Engineer: The target is a GntR family transcriptional regulator from Floricoccus, possibly a single domain of it: MEFTKNSPIYQQIMEYIKHDIVAGKLEKDEKIPSVRELAVELSVNPNTVQHALSELERENILKSKRGLGRFVTDDEGIIKNMKKEEVKDLVENFTKTIKSLGFDLEETTSLVEEYFKGE

The starting nanobody, numbered sequentially along its chain, is: EVQLVESGGGLVQTGDSLRLSCAASGSTFTPLEMAWFRQAPGKQRELVARVDRYGRTDYADFAKVRFTISRDTAKQTVYLQMSSLRPEDTAVYYCAVRQFNKEYWGQGTQVTVSS

Computed backbone of the complex, before any changes:
């Protein structure tokens, strides 16, 4: 996934945070830094950060705890779904291509497993 | 604040290999991009190689065959494996990291390749 200059900045911040949740850099139930801290680290307007964090709360990806700040969801189902969405287009294109070459599921699974072990 | 610690530079002979590393600390998020640049005396700083957070790489023409960039996301570290070094590779090598809208630069590490 690439950032584009055509999307609103708050959406780009949302995607940046979502990627790190999917990749495990931000773990479930982990506290998110304050709006002020994020604005400094990312070099963006605090109001834009606030907007992005509020939207992530609306999507249930972040949760607020009164007086304690915002935290990554501890709902593994939400995180698992985010992982699937992150790679959806890649998997769809891969599957179409490999089927066109005559591979079946068992052959494809064996090949993928081999490459995972090989790095 | 993101801090960059570079290592691996030094004096080597033509034909030698050298591995540069740069560890990024203090970042909340995975940097969008990590890169190596170099600057020889009297010349402009130039890109050597870069790698984004998905592992996609881009190399300058002079680096395509002899240099390999990689990153370890768990350690937030970027590497530059340099092989078959030549005197013209002599330069200060800089690590750079892009954290959304903000760029961070290392202090540079000297690489000197003798004949």
């Amino acid at each position: 996934m690439e950032f584009t200059k055509n999307s609103p900045i708050y959406q780009q911040i949302m995607e940046y945070i979502k990627h790190d949740i999917v990749a495990g850099k931000l773990e479930k139930d982990e506290k998110i830094p304050s709006v002020r801290e994020l604005a400094v680290e990312l070099s963006v307007n605090p109001n834009t950060v606030q907007h992005a964090l509020s939207e992530l709360e609306r999507e249930n990806i972040l949760k607020s705890k009164r007086g304690l700040g915002r935290f990554v969801t501890d709902d593994e189902g939400i995180i698992k779904n985010m992982k699937k969405e992150e790679v959806k287009d890649l998997v769809e294109n891969f599957t179409k291509t490999i089927k066109s070459l005559g591979f079946d599921l068992e052959e494809t699974t064996s090949l993928v497993e081999e490459y995972f072990k090989g790095e | 604040e993101v801090q960059l610690v570079e290592s691996g530079g030094g004096l080597v002979q033509t034909g030698d290999s050298l591995r540069l590393s740069c560890a990024a600390s203090g970042s909340t998020f995975t940097p969008l991009e990590m890169a190596w640049f170099r600057q020889a005396p009297g010349k402009q700083r130039e890109l050597v190689a870069r790698v984004d957070r998905y592992g996609r790489t881009d190399y300058a023409d002079f680096a395509k065959v002899r240099f390999t960039i990689s990153r370890d996301t768990a350690k937030q570290t970027v590497y530059l494996q340099m092989s078959s070094l030549r005197p013209e590779d002599t330069a200060v090598y800089y690590c750079a990291v892009r954290q959304f809208n903000k760029e961070y630069w290392g202090q540079g590490t000297q690489v000197t390749v003798s004949s």

Analyst: The structures are all models, so every effect on binding is a prediction rather than a measurement.

Engineer: The first trial takes binder Phe29 to Asn in CDR1. The ring rests against target Tyr16, Ile17, Asp20, Leu26, Leu38 and Leu42. What happens?

Analyst: It is a predicted loss, and the model finds no reliable placement for the nanobody. A small polar amide probably suits this largely hydrophobic patch poorly.

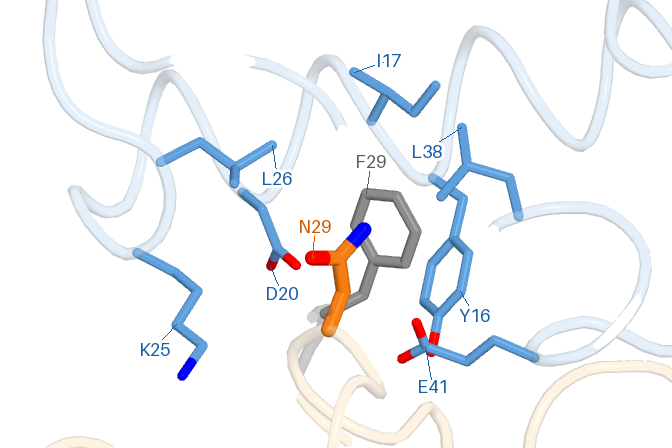
Binder Phe29 to Asn near target Tyr16, Ile17 and Leu38, with the old side chain gray, the new one orange and target residues blue. Dashes in these pictures mark polar contacts in a single prediction; the description keeps to bonds found in a majority of the models.

Engineer: What about binder Asn101 to Trp in CDR3? Asn101 touches target Ser43 and forms a backbone-to-backbone hydrogen bond with Leu42.

Analyst: The variant is predicted to bind much more weakly, and its pose is uncertain. The bulky indole may keep the two backbones from meeting.

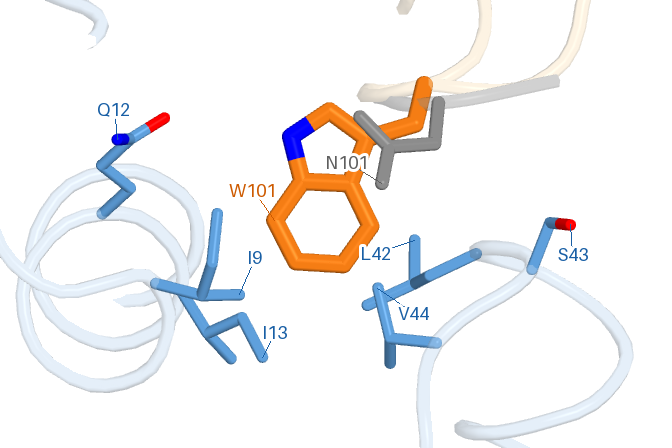
Binder Asn101 to Trp near target Leu42, Ser43 and Val44.

Engineer: Now binder Tyr54 to Gly in CDR2. The tyrosine lies against target His19 and hydrogen-bonds to Glu86.

Analyst: This is a predicted gain, and Gly54 enters the reference. Glycine makes no lasting target contact, so the contacts don't explain the result. It may let the loop settle more comfortably.

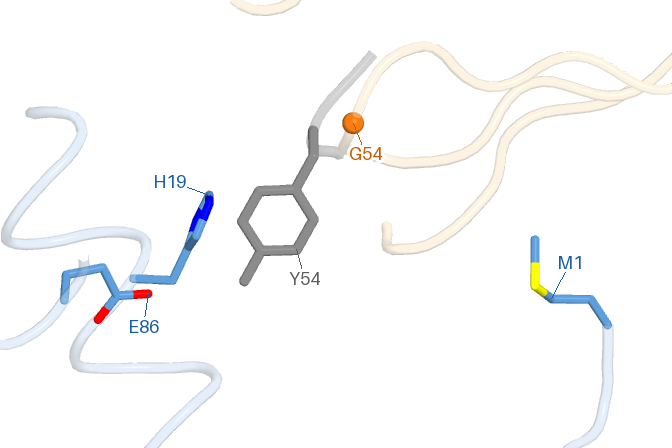
Binder Tyr54 to Gly near target His19 and Glu86.

Engineer: And binder Thr30 to Phe in CDR1? Its backbone hydrogen-bonds to target Tyr16 and Asp20, and its hydroxyl to Asp20.

Analyst: The calculation strongly disfavors it and gives no dependable pose. The hydroxyl is gone and a large ring needs room, but whether either causes the loss is unclear.

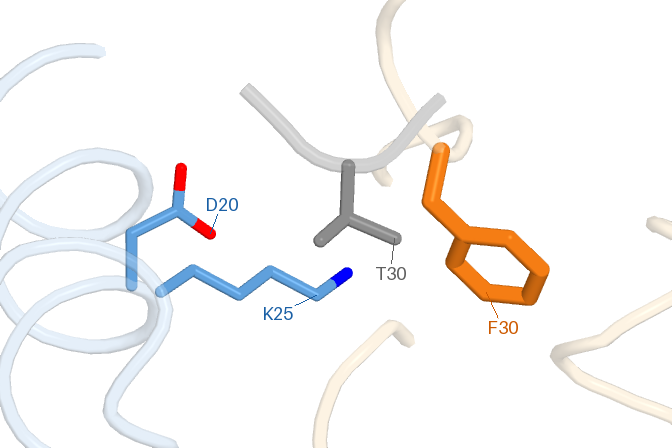
Binder Thr30 to Phe near target Asp20 and Lys25.

Engineer: This trial pairs binder Phe100 to Tyr with Lys102 to Leu, both in CDR3. Phe100 nestles among target Ile9, Gln12, Ile13, Tyr16, Leu42 and Val44, while Lys102 touches Ser43.

Analyst: Together they give a large predicted loss, with no settled binding mode. Burying a hydroxyl in that mostly nonpolar pocket could be costly, but either replacement might be responsible.

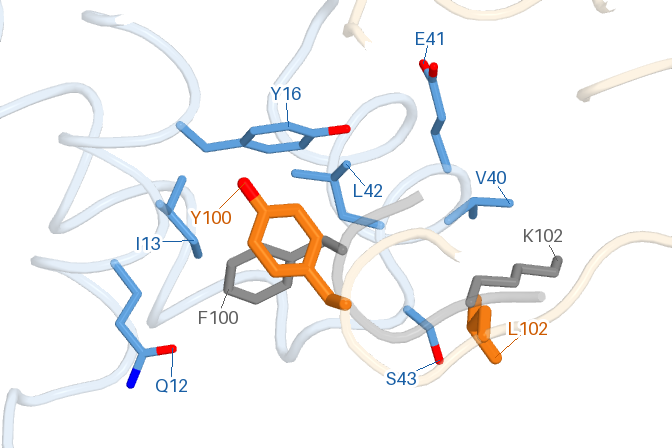
Binder Phe100 to Tyr and Lys102 to Leu near target Ile13, Tyr16 and Ser43.

Engineer: How does binder Asp52 to Met fare? In the reference, this CDR2 residue has no persistent target contact.

Analyst: The variant is expected to be a far weaker binder and cannot be placed reliably. Target contacts offer no explanation, though the aspartate may help shape its own loop.

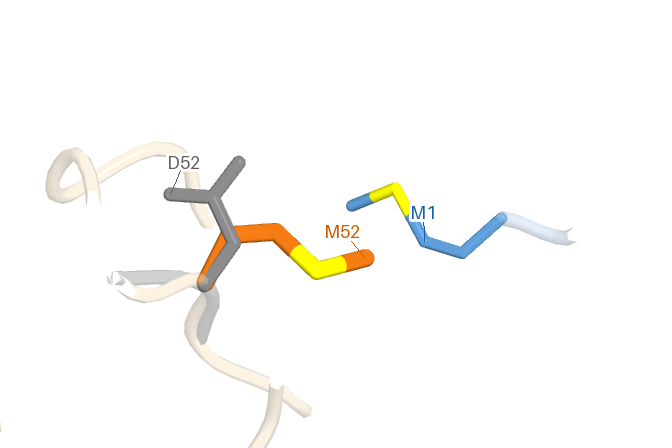
Binder Asp52 to Met near target Met1.

Engineer: Take binder Thr30 to Val. Threonine hydrogen-bonds to target Tyr16 and Asp20 through its backbone, and to Asp20 through its hydroxyl.

Analyst: That is predicted to be deleterious. Valine keeps the backbone bonds and touches target Asp20 and Lys25, while binder Arg53 gains a salt bridge to Asp20. These additions apparently fail to offset the lost hydroxyl bond.

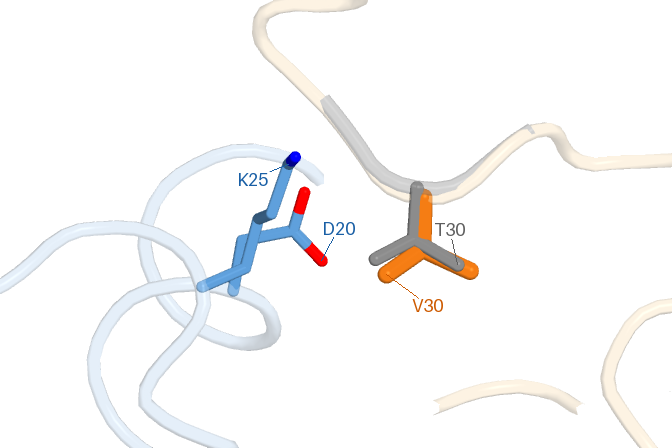
Binder Thr30 to Val near target Asp20 and Lys25.

Engineer: What about binder Phe29 to Met? In this reference the ring contacts target Tyr16, Ile17, Leu26, Leu38 and Leu42.

Analyst: A large loss is predicted, and no clear pose emerges. Methionine is hydrophobic too, which suggests that the patch also needs the shape of a flat, rigid ring.

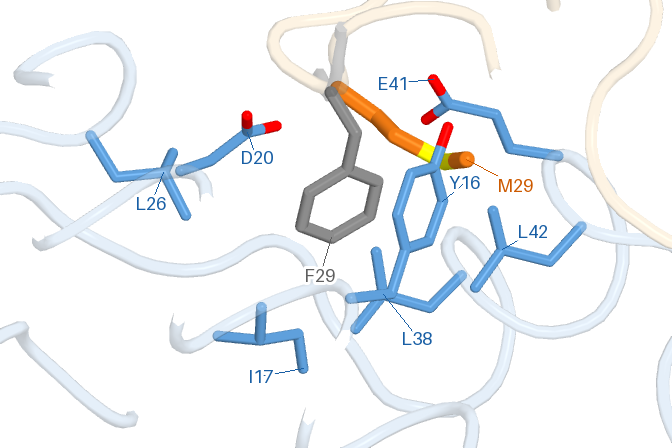
Binder Phe29 to Met near target Tyr16, Leu26 and Leu38.

Engineer: Now binder Phe29 to Ile with Lys102 to Arg. Phe29 occupies that same patch, and Lys102 lies against target Ser43.

Analyst: The pair is strongly disfavored by the calculation, leaving the pose unresolved. Arginine preserves the charge, whereas branched isoleucine alters the packing shape. That makes isoleucine the likelier cause, though it isn't isolated here.

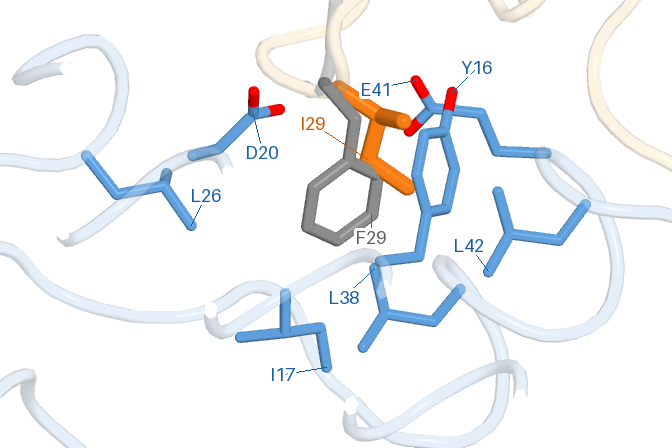
Binder Phe29 to Ile near target Tyr16, Ile17 and Leu38.

Engineer: And binder Phe29 to Trp, placing a different aromatic against target Tyr16, Ile17 and the leucines?

Analyst: It is predicted to bind more weakly, with no trustworthy placement. The larger indole may not fit where the phenyl ring does.

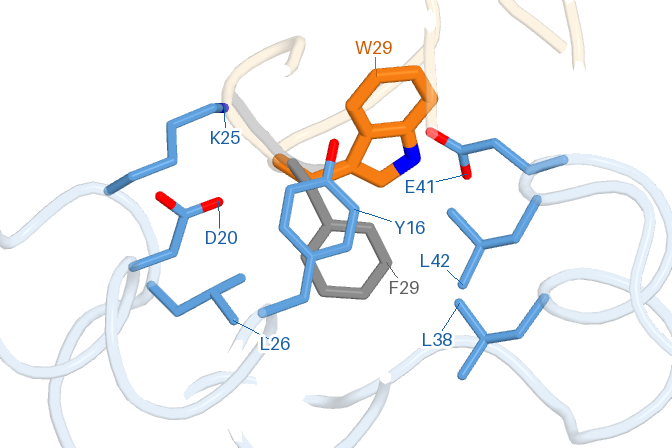
Binder Phe29 to Trp near target Tyr16, Leu26 and Leu42.

Engineer: This trial combines binder Pro31 to Phe in CDR1 with Gln99 to Leu in CDR3. Pro31 only grazes target Tyr16. Gln99 hydrogen-bonds to Tyr16 and Glu41 and rests against Glu41.

Analyst: The pair is predicted to be beneficial, and both join Gly54 in the reference. Phe31 still just brushes target Tyr16, and Leu99 lies against Glu41 without the hydrogen bonds. Nonpolar packing may suffice there, or removing proline may relax CDR1, but neither replacement can be credited alone.

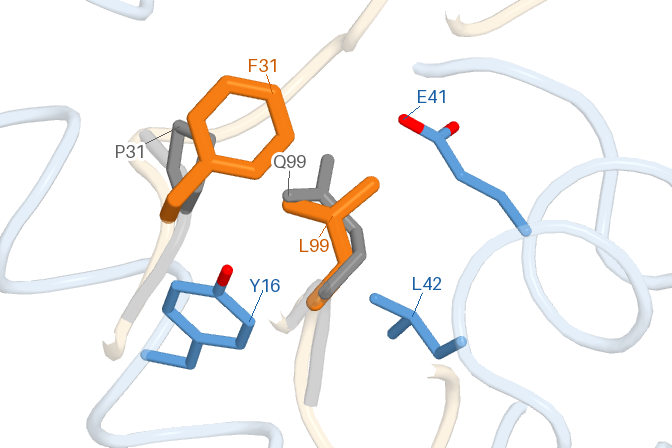
Binder Gln99 to Leu and Pro31 to Phe near target Tyr16, Glu41 and Leu42.

Engineer: What of binder Phe29 to Leu with Thr30 to Ile? Phe29 contacts target Asp20 and the hydrophobic patch, and Thr30 bonds to Tyr16 and Asp20.

Analyst: The result is a predicted loss, and the nanobody shifts. Leu29 touches only target Glu41 and Leu42, and Ile30 keeps just the backbone bond to Tyr16. Binder Glu33 reaches target Phe3 and Thr4, but binder Ser27 loses its backbone bond to target Lys25, and binder Thr28 loses its Pro33 contact and backbone bond to Glu41. Together the replacements seem to unseat CDR1.

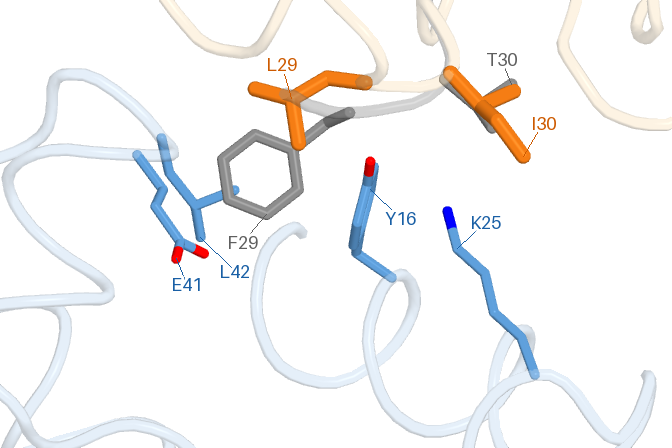
Binder Phe29 to Leu and Thr30 to Ile near target Tyr16, Glu41 and Leu42.

Engineer: Consider binder Phe29 to Ile with Leu99 to Val. Phe29 fills its usual patch, and Leu99 leans on target Glu41.

Analyst: This variant is expected to be a much weaker binder and has no well-defined pose. Both side chains shrink and branch nearer the backbone, possibly leaving gaps. Ile29 is common to this and an earlier losing pair, which is suggestive but not decisive.

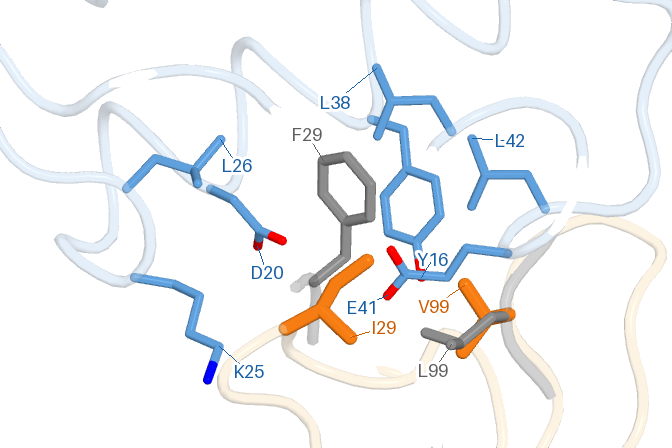
Binder Phe29 to Ile and Leu99 to Val near target Tyr16, Leu38 and Glu41.

Engineer: Now binder Gly54 to Tyr with Asn101 to Gly. Gly54 has no regular target contact. Asn101 hydrogen-bonds to the backbones of target Leu42 and Ser43 and touches Ser43.

Analyst: The predicted loss is large, and the placement uncertain. Restoring tyrosine reverses an earlier gain, while Gly101 lacks the amide and may loosen CDR3. Both could contribute.

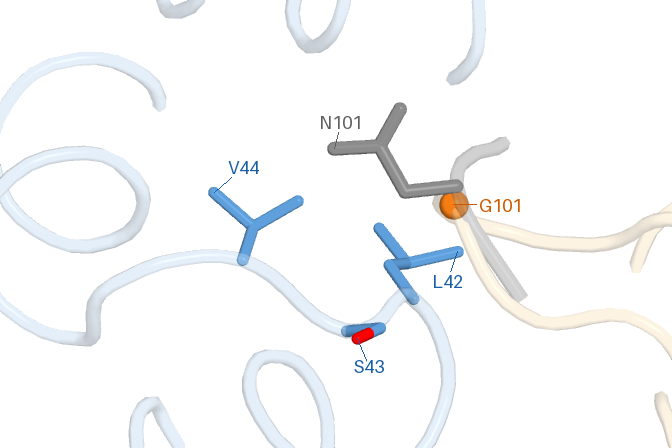
Binder Asn101 to Gly near target Leu42, Ser43 and Val44.

Engineer: How about binder Thr30 to Asp, where the backbone bonds to target Tyr16 and Asp20 and the hydroxyl to Asp20?

Analyst: It is predicted to be strongly deleterious. Asp30 keeps the Tyr16 bond and forms a salt bridge with target Lys25, but sits near the like charge of Asp20. That repulsion probably drives the accompanying shift in pose. Binder Glu33 and Ala35 reach target Phe3, and binder Phe29 meets Glu41, while binder Ser27 and Thr28 lose their backbone bonds to the target.

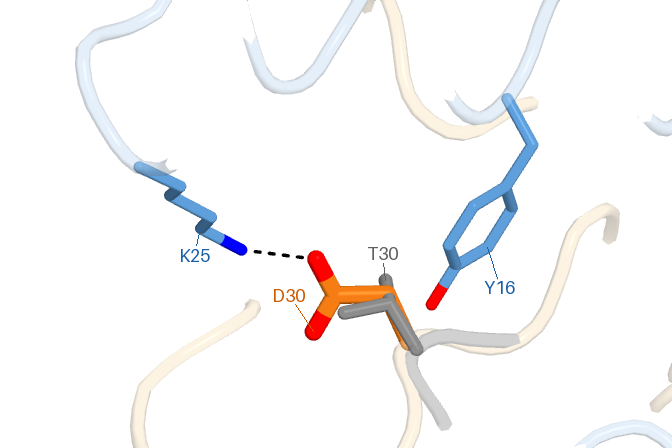
Binder Thr30 to Asp near target Tyr16 and Lys25.

Engineer: What does binder Phe29 to Trp do now that the reference carries Phe31 and Leu99? The ring still contacts target Tyr16, Ile17, Asp20 and the leucines.

Analyst: Here the calculation disfavors it heavily and again cannot place the nanobody. The indole seems to fit poorly in both backgrounds.

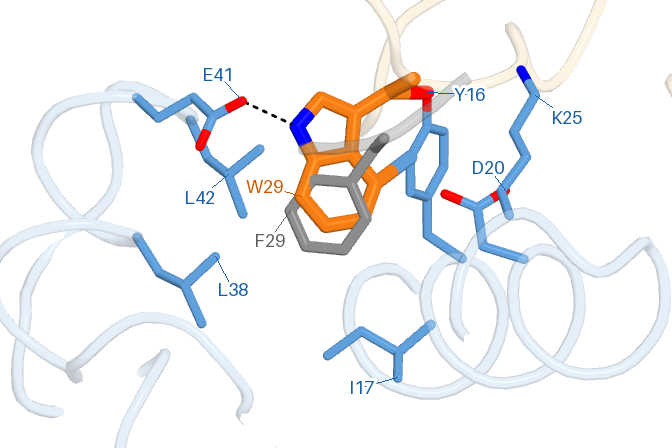
Binder Phe29 to Trp near target Tyr16, Ile17 and Leu38.

Engineer: And binder Arg53 to Thr in CDR2? The arginine lies along target Tyr16 and His19.

Analyst: Binding is predicted to be much weaker, with no convincing pose. Threonine probably lacks the reach to cover those rings, and it removes a positive charge near target Asp20.

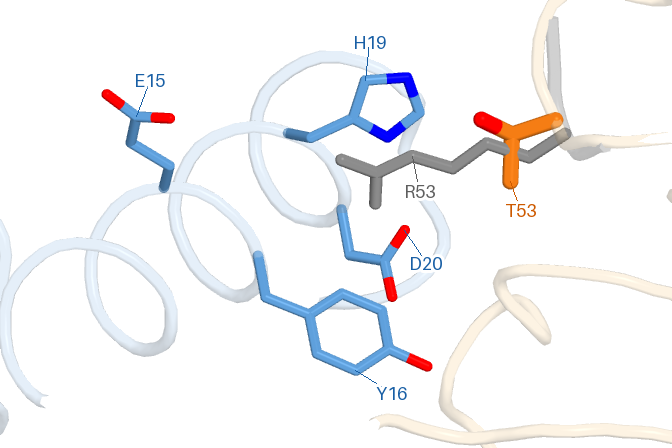
Binder Arg53 to Thr near target Tyr16, His19 and Asp20.

Engineer: What about binder Thr30 to Phe in the present reference? Threonine still has its backbone bonds to target Tyr16 and Asp20 and its hydroxyl bond to Asp20.

Analyst: This variant is predicted to bind more tightly and becomes the reference. Phe30 keeps both backbone bonds and spreads over target Asp20, Ala23 and Lys25, plausibly enough packing to repay the lost hydroxyl bond. The same replacement gave a large predicted loss before Phe31 and Leu99 were present, so its benefit appears to depend on one or both.

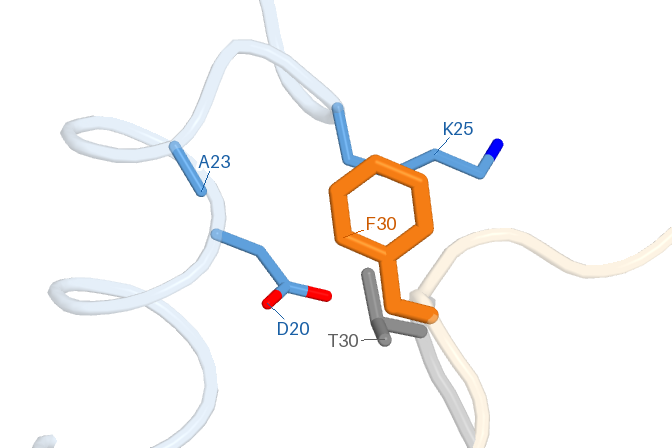
Binder Thr30 to Phe near target Asp20, Ala23 and Lys25.

Engineer: Which design is best overall?

Analyst: The one carrying Thr30 to Phe, Pro31 to Phe, Tyr54 to Gly and Gln99 to Leu. It has a confidently modeled interface and a large predicted gain over the start. Its sequence is: EVQLVESGGGLVQTGDSLRLSCAASGSTFFFLEMAWFRQAPGKQRELVARVDRGGRTDYADFAKVRFTISRDTAKQTVYLQMSSLRPEDTAVYYCAVRLFNKEYWGQGTQVTVSS

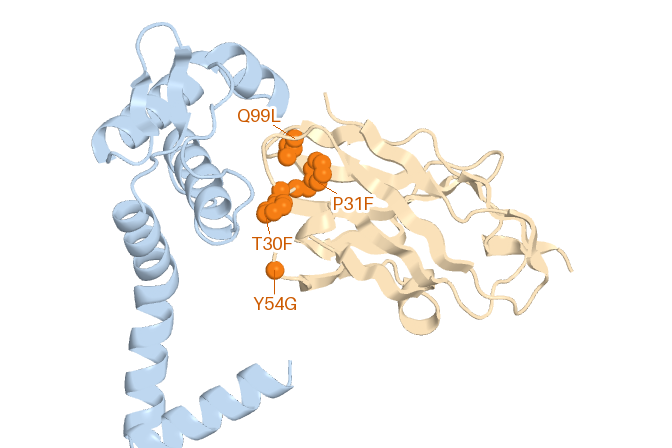
The whole final complex, with the target pale blue, the binder pale orange and side chains that differ from the start as orange spheres.

Engineer: What does this target want from a binder?

Analyst: The predictions favor phenylalanines at binder positions 29 and 100, on hydrophobic patches that share target Tyr16 and Leu42. At 29, smaller, flexible and larger side chains all fare worse, though some appear only in pairs. The evidence at 100 rests on its contacts and one paired trial.

Around these anchors, they favor intact backbone hydrogen bonds from binder Ser27, Thr28, Phe30 and Asn101, with a compact amide at 101. In CDR2 they favor Gly54, Asp52 and the long, positive Arg53, which in the final model meets target His19 and Asp20. Binder Arg56 adds a salt bridge to target Glu2.

Phenylalanine at binder position 30 is favored only alongside Phe31 and Leu99; without them, threonine is preferred. The predictions argue against a negative charge facing target Asp20, a bulky ring at binder position 101, and shortening binder Arg53 to threonine.